Researcher: Here are the two chains we're discussing. The target is a bacterial DUF3800 domain-containing protein, and the binder is a nanobody that serves as the first reference.
Target sequence: MHAFNVYIDESGDEGFQFRDNNRGSSRWFVLSAAITRTDTDLETVKLVDRVRTQLGKPARADLHFRKLNHGQRLPYLAEISGAPLRTVSVLVHKPSLQSDAYSEKGLLYNYATRLLLERVSWLCRDARRDAQHKAKLIFSNRSNMSYTELCAYLARLQQRRDVRIDWSAVDCQNVAIFEHSKRMGLQIADAVASAVWSGVNPNGYGFTEPRYAEMLRRTMYRHKGARFGYGLKVLPAEIIANNPPPGADWLQGADWA
Starting nanobody sequence: QVQLQESGGGLVQAGGSLRLSCAASGTIFSLNIMGWYRQAPGKERELVAGILDDGYAGYADSVKSRFTISRDNAKNTVYLQMNSLKPEDTAVYYCAAVNAESSSRQYWGQGTQVTVSS

Backbone model:
């Protein structure tokens, strides 16, 4: 029996080919989870239906945050902000890793997944009503990783004593992968990842859009009042405090601590 | 201060094998990725293989199936087993390590020469 559904999607690419004027590979990679209780998960379906209506979209339209304009994004984020869900995002500033070893197939995504699942497991462990119940993991389908590869990586992590995932709180035996259109929770996870990504990744003119992430702040996992290290895990961990990349200094604000 | 010391380089005939080692010492925090790079004369340094602290490994296409990277976290040591060596593999091989949790500082070894004769 699962107490939570965890919908996982990413924004940005895994490449390390940084060209002038913010061209080439994205500077940031973001991996996000939208976490619902199983008994209220239907609210994700109702949420997406309300947004479709507000935006004048057909029934069953697949909502891709990156394809919406600013005016369409605001009502979508307002609905997510009011929903009974929590979010966790891992944000990786690829240039600041100072190592393109992460560009080898799967290393960046897998490492971000490990960090995400740590925080998801802590949140679910602390929020569950029955210690026997676990969270269901639901990943968005992606062309550069198969179900077999993902399951093999999770199995590898379970064999290690130094991995900080609480395996009592997450179900790694029954992981699901679906196309974005097949689960409303995955559309919401796409919006969360893209909103956070837009806040940190500069466009071709060097600007970021922090308002979208600000709208989602109340959904972000907090532990003893802190979001950093929990609902927002930044890699490198010290970069925001010490040397924020262009357009990411808004994360230094007290409301994010 | 983290220091990286490579060993195991040398001269080998084409088709032969070498095993490189890189031991990390000094003030050691979690080195969440370690890897091997190489630089041939007149060329830029290129990534050969990388490995996460959980053992997940990735390889450049030019060495896939011939080279195997591994690590022993208890010894803070990374290894590169190089089989079926070709003259094109001749280069100085450098060990690198990153602690991506702190201020991203990449540490480099001094390099070890690998020469593959025809």
């Amino acid at each position: 029996m699962h107490a939570f559904n965890v919908y996982i999607d990413e924004s940005g690419d895994e490449g390390f080919q940084f060209r002038d004027n913010n061209r080439g590979s994205s500077r940031w990679f973001v991996l996000s989870a939208a976490i619902t209780r199983t008994d209220t998960d239907l609210e994700t379906v109702k949420l997406v239906d309300r947004v479709r209506t507000q935006l004048g979209k057909p029934a069953r339209a697949d909502l891709h945050f990156r394809k919406l304009n600013h005016g369409q994004r605001l009502p979508y984020l307002a609905e997510i902000s009011g929903a009974p869900l929590r979010t966790v995002s891992v944000l990786v500033h690829k240039p600041s890793l100072q190592s393109d070893a992460y560009s080898e197939k799967g290393l960046l995504y897998n490492y971000a997944t490990r960090l995400l699942l740590e925080r998801v497991s802590w949140l679910c462990r602390d929020a569950r009503r029955d210690a026997q119940h676990k969270a269901k993991l639901i990943f968005s389908n992606r062309s550069n990783m198969s179900y077999t590869e993902l399951c093999a990586y999770l199995a590898r992590l379970q064999q290690r004593r130094d991995v900080r995932i609480d395996w009592s709180a997450v179900d790694c035996q029954n992981v699901a992968i679906f196309e974005h259109s097949k689960r409303m929770g995955l559309q919401i996870a796409d919006a969360v990842a893209s909103a956070v990504w837009s806040g940190v990744n500069p466009n071709g003119y060097g600007f970021t859009e922090p308002r979208y992430a600000e709208m989602l702040r109340r959904t972000m996992y907090r532990h003893k009042g802190a979001r950093f290290g929990y609902g927002l895990k930044v890699l490198p961990a010290e970069i925001i405090a010490n040397n924020p990349p262009p357009g990411a200094d808004w994360l230094q604000g007290a409301d994010w601590a | 201060q983290v220091q990286l010391q490579e060993s195991g380089g040398g001269l080998v005939q084409a088709g032969g094998s070498l095993r490189l080692s890189c031991a990390a010492s000094g003030t050691i925090f979690s080195l969440n990725i370690m890897g091997w790079y190489r630089q041939a004369p007149g060329k830029e340094r290129e990534l050969v293989a990388g490995i996460l602290d959980d053992g997940y490994a990735g390889y450049a296409d030019s060495v896939k199936s011939r080279f195997t990277i591994s690590r022993d976290n208890a010894k803070n040591t990374v290894y590169l087993q190089m089989n079926s060596l070709k003259p094109e593999d001749t280069a100085v091989y450098y060990c690198a390590a990153v602690n991506a949790e702190s201020s991203s500082r990449q540490y480099w070894g001094q390099g070890t020469q690998v020469t593959v004769s025809s």
Residues are numbered sequentially along each chain, not by an antibody scheme. Where does the nanobody sit?

Modeller: Mostly on target helices. Ala101, Tyr102, Leu107, Tyr111, Tyr153 and Leu157 offer greasy or aromatic surface, and Arg114 adds positive charge. Loops around Gln98 to Gly106 and Pro236 to Glu238 frame the site. The nanobody's CDR2 covers the centre, CDR1 lies beside it, and CDR3 reaches toward Leu97 and Leu235. All structures and binding effects here are computed predictions, not experimental results.

Researcher: The first variant combines L52Q and Y59F in CDR2 with S104R in CDR3. In the reference, Leu52 packs against target Tyr102, Leu107 and Tyr111. Tyr59 only grazes Glu104. Ser104 hydrogen-bonds to the backbone of Ser96 and packs on Leu97 and Pro236. What is the predicted effect on binding?

Modeller: Decline, and a large one, so the reference is unchanged. The model finds no reliable placement for this variant, so its new contacts can't be read. A likely factor is polar glutamine replacing leucine on a greasy patch, but three substitutions came together and none can be singled out.

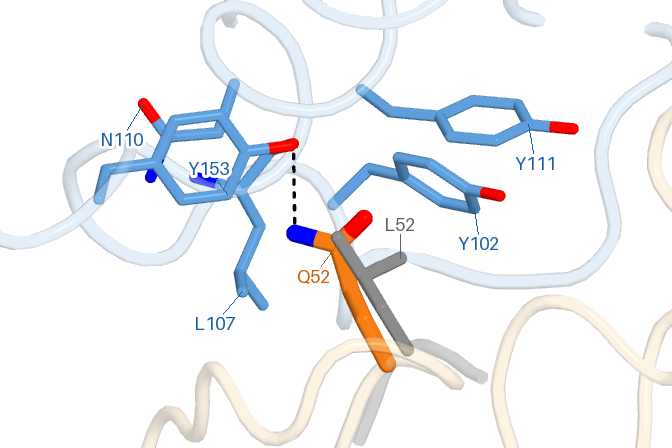
Close-up of L52Q, with the old side chain in gray, the new one in orange and target residues Tyr102, Leu107, Asn110, Tyr111 and Tyr153 in blue. These views use one predicted model apiece and draw its polar contacts as dashes; only those that persist from model to model count as bonds in the text.

Researcher: Next, I33V in CDR1, Y56L in CDR2 and S102M in CDR3. Ile33 packs on target Ala101, Tyr102 and Leu107. Tyr56 hydrogen-bonds to the backbone of Lys105 and packs on Gly106, Leu107, Asn110 and Tyr153. Ser102 just brushes Glu238. Is this predicted to be a favourable change?

Modeller: No, it is strongly unfavourable in the predictions, and the reference stands. Val33 keeps only Tyr102. Leu56 still packs on Leu107, Asn110 and Tyr153, but loses Gly106 and the hydrogen bond. Met102 adds nothing firm, and the unchanged Asp54 loses its packing on Arg114. Thinner packing probably contributes, though the shares can't be separated.

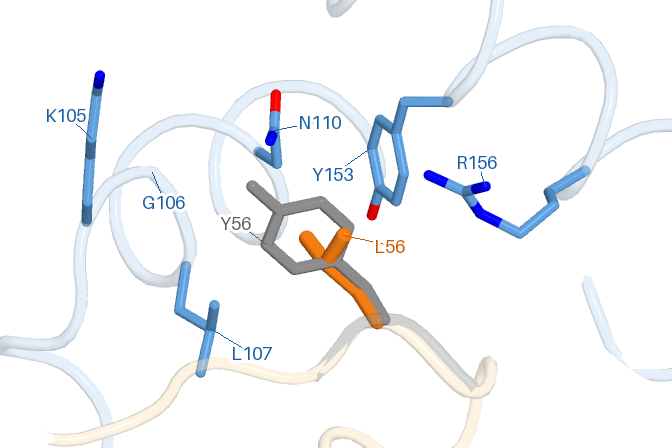
Close-up of Y56L beside target residues Lys105, Gly106, Leu107, Asn110 and Tyr153.

Researcher: The third variant carries I33F in CDR1 with D53Q and D54W in CDR2. Ile33 has the contacts just described. Asp53 forms a salt bridge with target Arg114, and its backbone hydrogen-bonds to Arg160. Asp54 also pairs with Arg114, hydrogen-bonds to Tyr153, and packs on Arg114, Tyr153 and Leu157. True or false: the model expects affinity to rise?

Modeller: False; predicted affinity goes down, by a large margin, and the reference is kept. No trustworthy pose emerges, so there are no new contacts to describe. The likely reason is charge: both aspartates facing Arg114 are gone. The added phenylalanine may matter too.

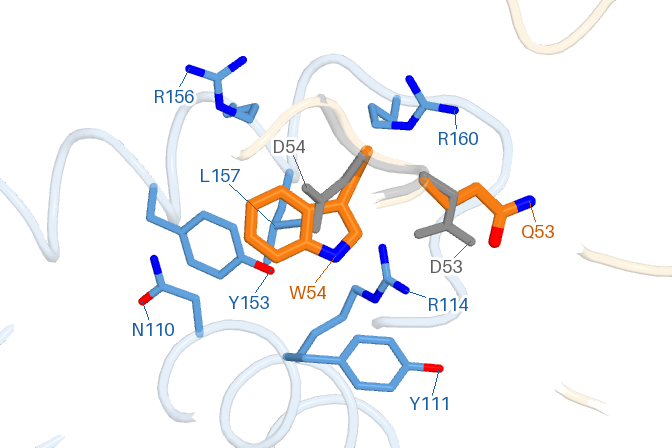
Close-up of D54W and D53Q laid onto the earlier pose, near target residues Arg114, Tyr153, Leu157 and Arg160.

Researcher: Now a single substitution, Y56F. It keeps the ring of Tyr56 but removes the hydroxyl, and with it the hydrogen bond to the backbone of Lys105. Would you call the result a stronger or weaker predicted binder?

Modeller: Neither; it is predicted to be comparable to before, so the reference doesn't change. Phe56 keeps the packing on Gly106, Leu107, Asn110 and Tyr153, and the backbone of Ala60 gains a hydrogen bond to Glu104. The inference is that the ring matters more here than the hydroxyl.

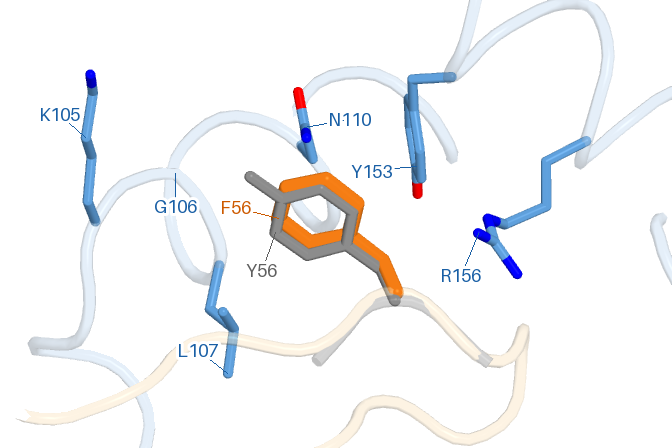
Close-up of Y56F beside target residues Lys105, Gly106, Leu107, Asn110 and Tyr153.

Researcher: Another single one: A100L in CDR3. The small Ala100 packs on target Leu235. How would you characterise the predicted binding outcome?

Modeller: Impaired binding, a plain step down rather than a collapse. The reference remains. Leu100 swaps Leu235 for Leu97, Tyr102 and Tyr111, and Tyr56 gains a hydrogen bond to Asn110. Against that, Glu101 loses its salt bridge with Lys233 and its backbone pairing with Ala237, while Asp54 loses packing on Arg114. The bulkier side chain probably gains grease at the expense of its neighbours' polar contacts.

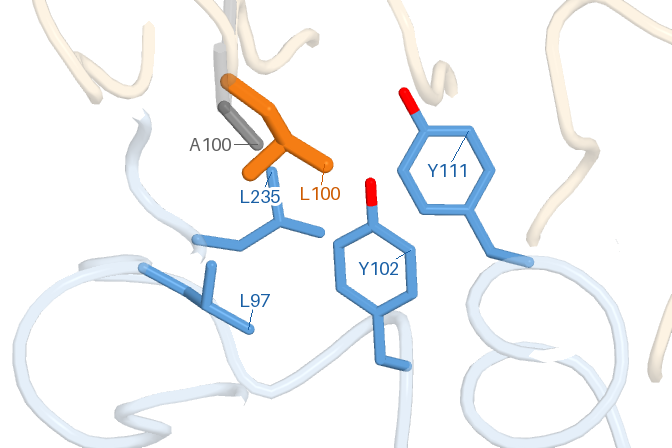
Close-up of A100L near target residues Leu97, Tyr102, Tyr111 and Leu235.

Researcher: Back to CDR2 with Y56R alone. It replaces the tyrosine that packs around Leu107 and Tyr153 and bonds to the Lys105 backbone. A verdict on the predicted effect?

Modeller: Decline, again a large one, with the reference retained. The modelled complex has no dependable pose, so Arg56's contacts are unknown. A flexible, charged side chain is probably a poor substitute for an aromatic ring on this largely greasy patch.

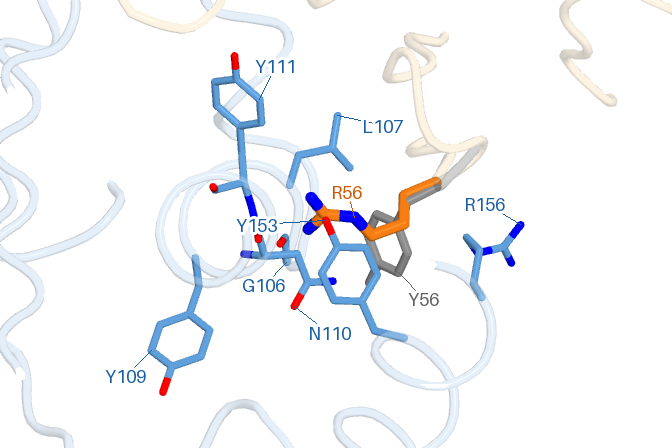
Close-up of Y56R laid onto the earlier pose, near target residues Gly106, Leu107, Asn110 and Tyr153.

Researcher: What about I28T in CDR1? Ile28 makes no lasting contact with the target. Is the substitution predicted to be favourable?

Modeller: Neutral, neither favourable nor harmful by prediction, and the reference is not replaced. Thr28 makes no lasting contact either. A position this far from the target plausibly has little direct say in binding.

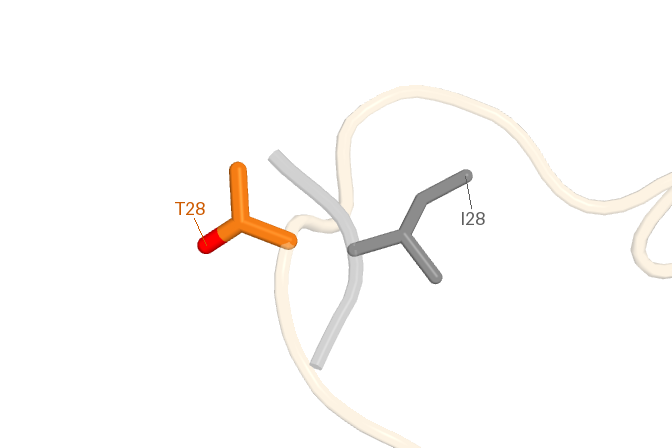
Close-up of I28T, with no target residue close enough to be drawn.

Researcher: Y59T, on its own, changes the CDR2 tyrosine that only grazes target Glu104. True or false: it is predicted to boost affinity?

Modeller: True; predicted affinity goes up, by a plain margin. Y59T is carried forward, and the variant becomes the reference. Thr59 still only grazes Glu104, and Leu52 even loses its packing on Tyr102. The contacts don't explain the gain.

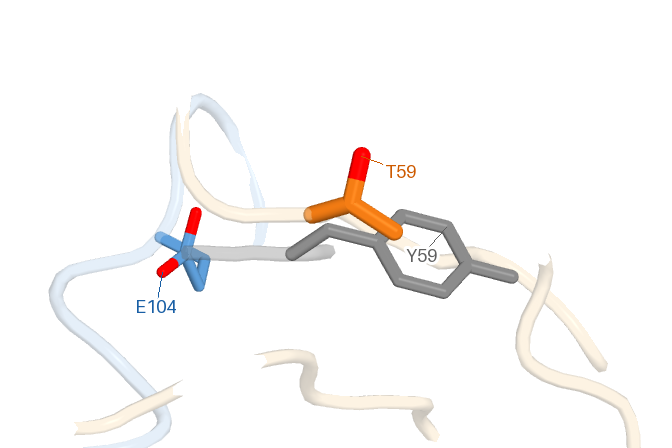
Close-up of Y59T beside target residue Glu104.

Researcher: On that new reference, take G50V and D54I in CDR2 with A100N in CDR3. Gly50 lightly touches target Glu104 and Leu107. Asp54 keeps its salt bridge with Arg114 and hydrogen bond to Tyr153, and now packs on Arg160 as well. Ala100 packs on Leu235. Is the predicted binder stronger or weaker?

Modeller: Weaker, by a wide margin, so the Y59T design stays the reference. The pose is too uncertain to assign contacts. Isoleucine can't offer the negative charge that Asp54 presents to Arg114, which probably hurts, but the other two substitutions may share the blame.

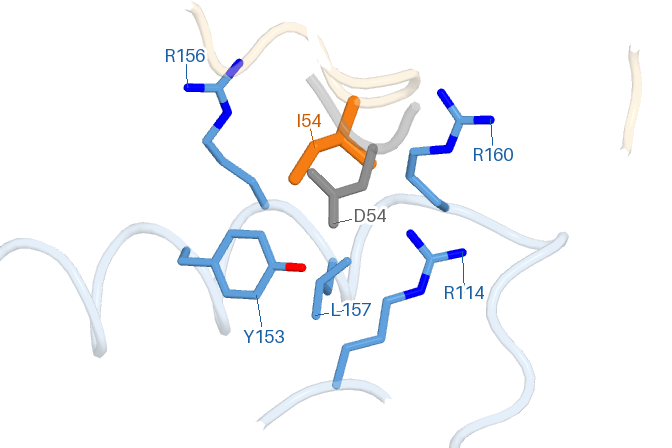
Close-up of D54I near target residues Arg114, Tyr153, Leu157 and Arg160.

Researcher: The next variant has three CDR2 substitutions: L52P, D53R and Y56H. Leu52 now packs on target Leu107 and Tyr111. Asp53 pairs with Arg114 and uses its backbone to bond Arg160. Tyr56 has its usual packing and its bond to the Lys105 backbone. What is the predicted outcome?

Modeller: Severely impaired binding; the reference holds. Once more the model can't place the binder with confidence. D53R puts a positive charge where a negative one faced Arg114, so repulsion is a reasonable suspect. The variant doesn't separate that from the changes at 52 and 56.

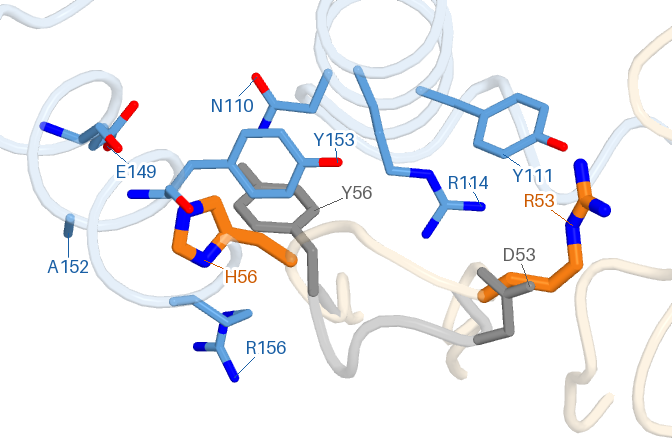
Close-up of Y56H and D53R laid onto the earlier pose, near target residues Asn110, Tyr111, Arg114 and Tyr153.

Researcher: Then G50T and Y56V in CDR2 with S102Y in CDR3. Gly50 lies lightly against target Glu104 and Leu107, Tyr56 is the packed ring, and Ser102 skims Ser96 and Pro236. The predicted effect?

Modeller: Decline, and a steep one. The reference is untouched. There is no pose firm enough to show what the new side chains do. Valine is much smaller than tyrosine and has no ring, which may cost packing at 56, though the bulk added at 50 and 102 could be equally to blame.

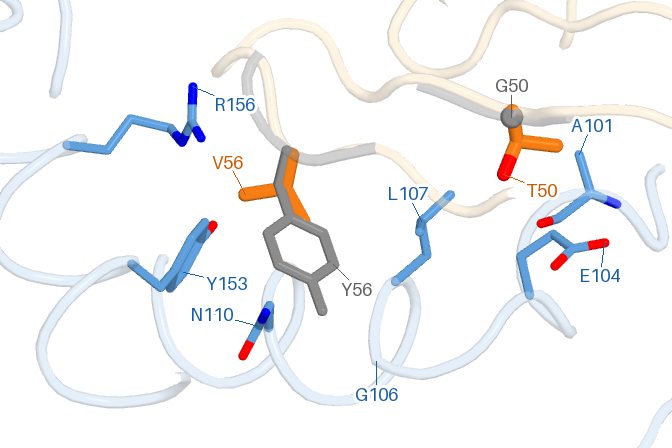
Close-up of Y56V and G50T laid onto the earlier pose, near target residues Glu104, Gly106, Leu107, Asn110 and Tyr153.

Researcher: Here is a mix of familiar substitutions: Y56F, A100L and T59Y, the last restoring the original tyrosine. Tyr56 packs and hydrogen-bonds as before, Thr59 grazes target Glu104, and Ala100 packs on Leu235. Favourable, according to the model?

Modeller: No, it is predicted to be highly unfavourable, and the reference survives. Phe56 keeps its packing, and Tyr59 still only grazes Glu104. Leu100 moves to Tyr102 and Tyr111. Ser104 gains a hydrogen bond to the Leu97 backbone, but Asn32 loses packing on Tyr111 and Glu101 loses its salt bridge with Lys233. Those losses may contribute; the contacts don't fully account for so large a drop.

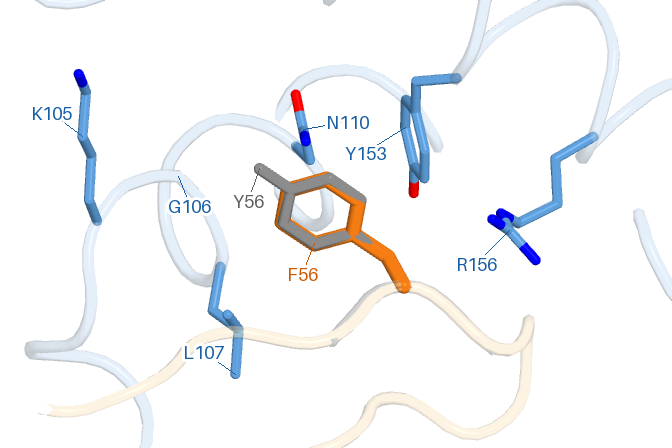
Close-up of Y56F beside target residues Lys105, Gly106, Leu107, Asn110 and Tyr153.

Researcher: D54E alone keeps the negative charge in CDR2 but lengthens the side chain. Asp54 pairs with target Arg114, bonds to Tyr153, and packs on both, plus Leu157 and Arg160. True or false: predicted affinity rises?

Modeller: False; predicted affinity goes down, and far down. The reference keeps Asp54. Glu54 retains the salt bridge, the hydrogen bond and most of the packing, losing only that on Arg114. Tyr37 and Ser104 even gain contacts. However, Asp53 now lies near the target's Asp162, and that like-charge proximity may be part of the cost. Charge alone evidently isn't enough here; side-chain length seems to matter too.

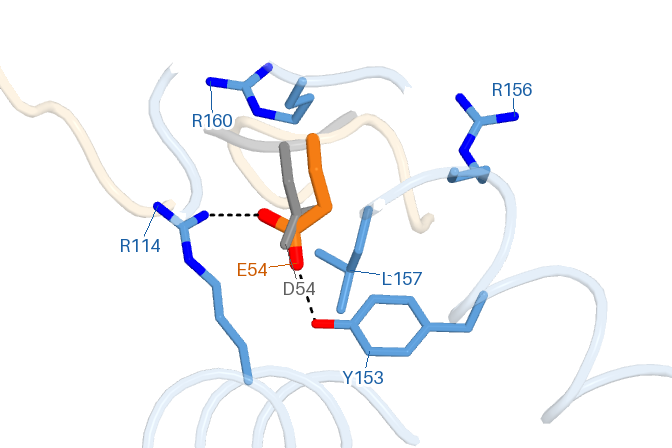
Close-up of D54E near target residues Arg114, Tyr153, Leu157 and Arg160.

Researcher: Next come I33V in CDR1, Y56F in CDR2 and S103L in CDR3. Ile33 packs on target Ala101, Tyr102 and Leu107; Tyr56 has its ring packing and backbone-directed hydrogen bond; Ser103 packs on Pro236. Would this be a stronger or weaker binder in the predictions?

Modeller: Stronger, by a plain margin. All three substitutions are carried forward alongside Y59T in the new reference. Val33 keeps Ala101 and Tyr102, and Phe56 keeps all its packing. Leu103 itself only skims Glu238 and Asn242, but neighbouring Ser102 gains backbone hydrogen bonds with Ala237 and Glu238, and Leu52 regains Tyr102. Those gains plausibly help, but no single substitution earns the credit.

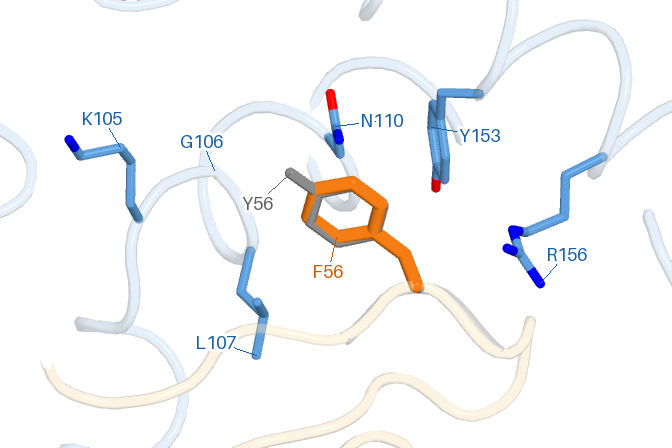
Close-up of Y56F beside target residues Lys105, Gly106, Leu107, Asn110 and Tyr153.

Researcher: On that reference, consider I28T in CDR1 with N99R and A100L in CDR3. Neither Ile28 nor Asn99 has a lasting target contact, and Ala100 packs on Leu235. How does the predicted binding come out?

Modeller: Improved binding, again by a plain margin, so all three join the reference. Thr28 and Arg99 still make no lasting contact. Leu100 packs on Leu97, Tyr111 and Pro236, while Asn32, Glu101 and Ser104 each lose a contact. The added greasy packing may help, yet A100L alone was predicted to hurt the starting design. Its effect may depend on the surrounding sequence, and N99R was never tested alone.

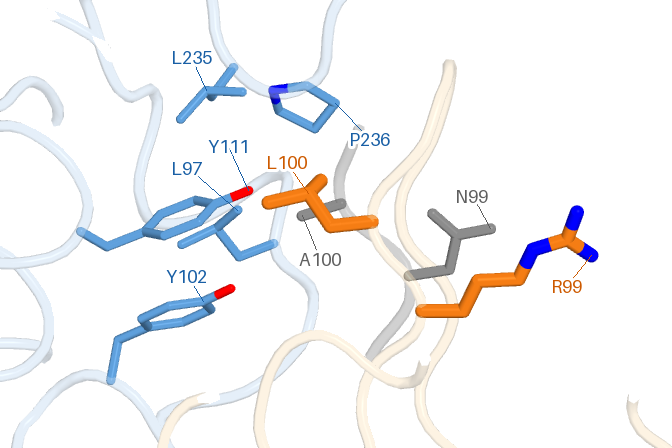
Close-up of A100L and N99R near target residues Leu97, Tyr102, Tyr111, Leu235 and Pro236.

Researcher: And I51L, A57I and T59N, all in CDR2? Ile51 and Ala57 lightly touch target Leu107, and Thr59 grazes Glu104. A verdict on the prediction?

Modeller: Decline, a large one, leaving the reference as it was. The pose is unreliable, so the new contacts are unknown. Added bulk at 57 could disturb the neighbouring CDR2 contacts, but that is a guess, and the three changes can't be told apart.

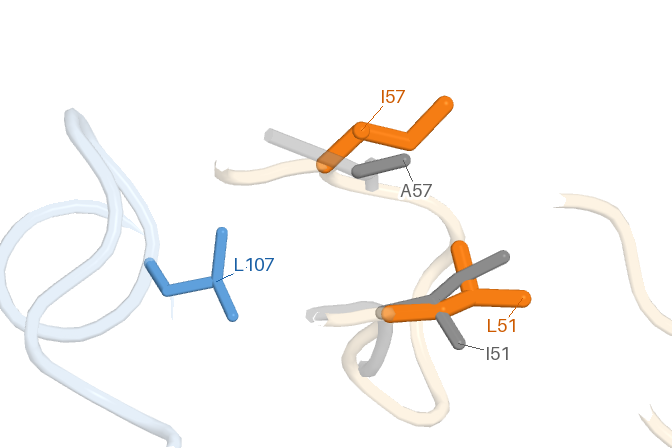
Close-up of A57I and I51L laid onto the earlier pose, near target residue Leu107.

Researcher: So which design finishes on top?

Modeller: The one carrying I28T, I33V, Y56F, Y59T, N99R, A100L and S103L. It is predicted to be far better than the starting nanobody, with a confidently modelled interface.
Final nanobody sequence: QVQLQESGGGLVQAGGSLRLSCAASGTTFSLNVMGWYRQAPGKERELVAGILDDGFAGTADSVKSRFTISRDNAKNTVYLQMNSLKPEDTAVYYCAAVRLESLSRQYWGQGTQVTVSS

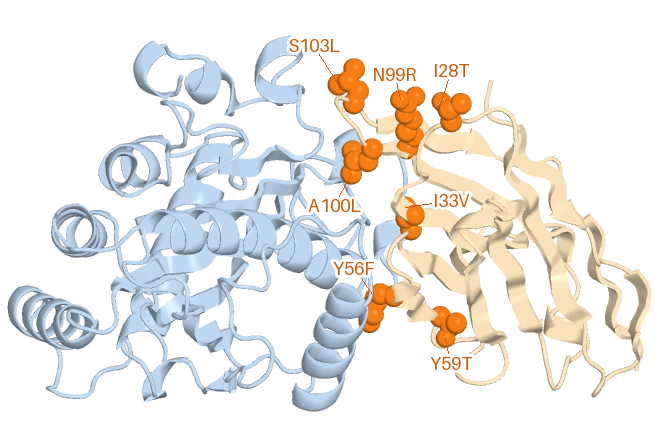
The whole final complex, with the target in pale blue, the binder in pale orange and the side chains that differ from the start as orange spheres.

Researcher: What does this target want from a binder?

Modeller: The predictions favor a CDR2 that pairs negative charge with greasy packing. At 54, keep aspartate: even glutamate alone is predicted to be much worse. Aspartate at 53 also faces Arg114, and both variants that replaced it fell sharply, though always with other changes. At 56, use a large aromatic ring, Tyr or Phe, to cover Leu107 and Tyr153. Arginine alone fails there, and Leu, Val and His appear only in losing combinations. Leucine at 52 suits Tyr102, Leu107 and Tyr111; Gln and Pro there also appear only in losing combinations.

Threonine at 59 is predicted to beat tyrosine, for reasons the contacts don't show. At 33, valine fits the best design but also appears in a losing set, so it is tolerated rather than proven helpful. In CDR3, Leu100 reaches a greasy patch, but its value seems to depend on context. Ser102 and Ser104 supply hydrogen bonds to the target's loop and Leu97 backbones, so large replacements there look risky, though none was tested alone. Above all, avoid losing the negative charge opposite Arg114 or the ring over Leu107.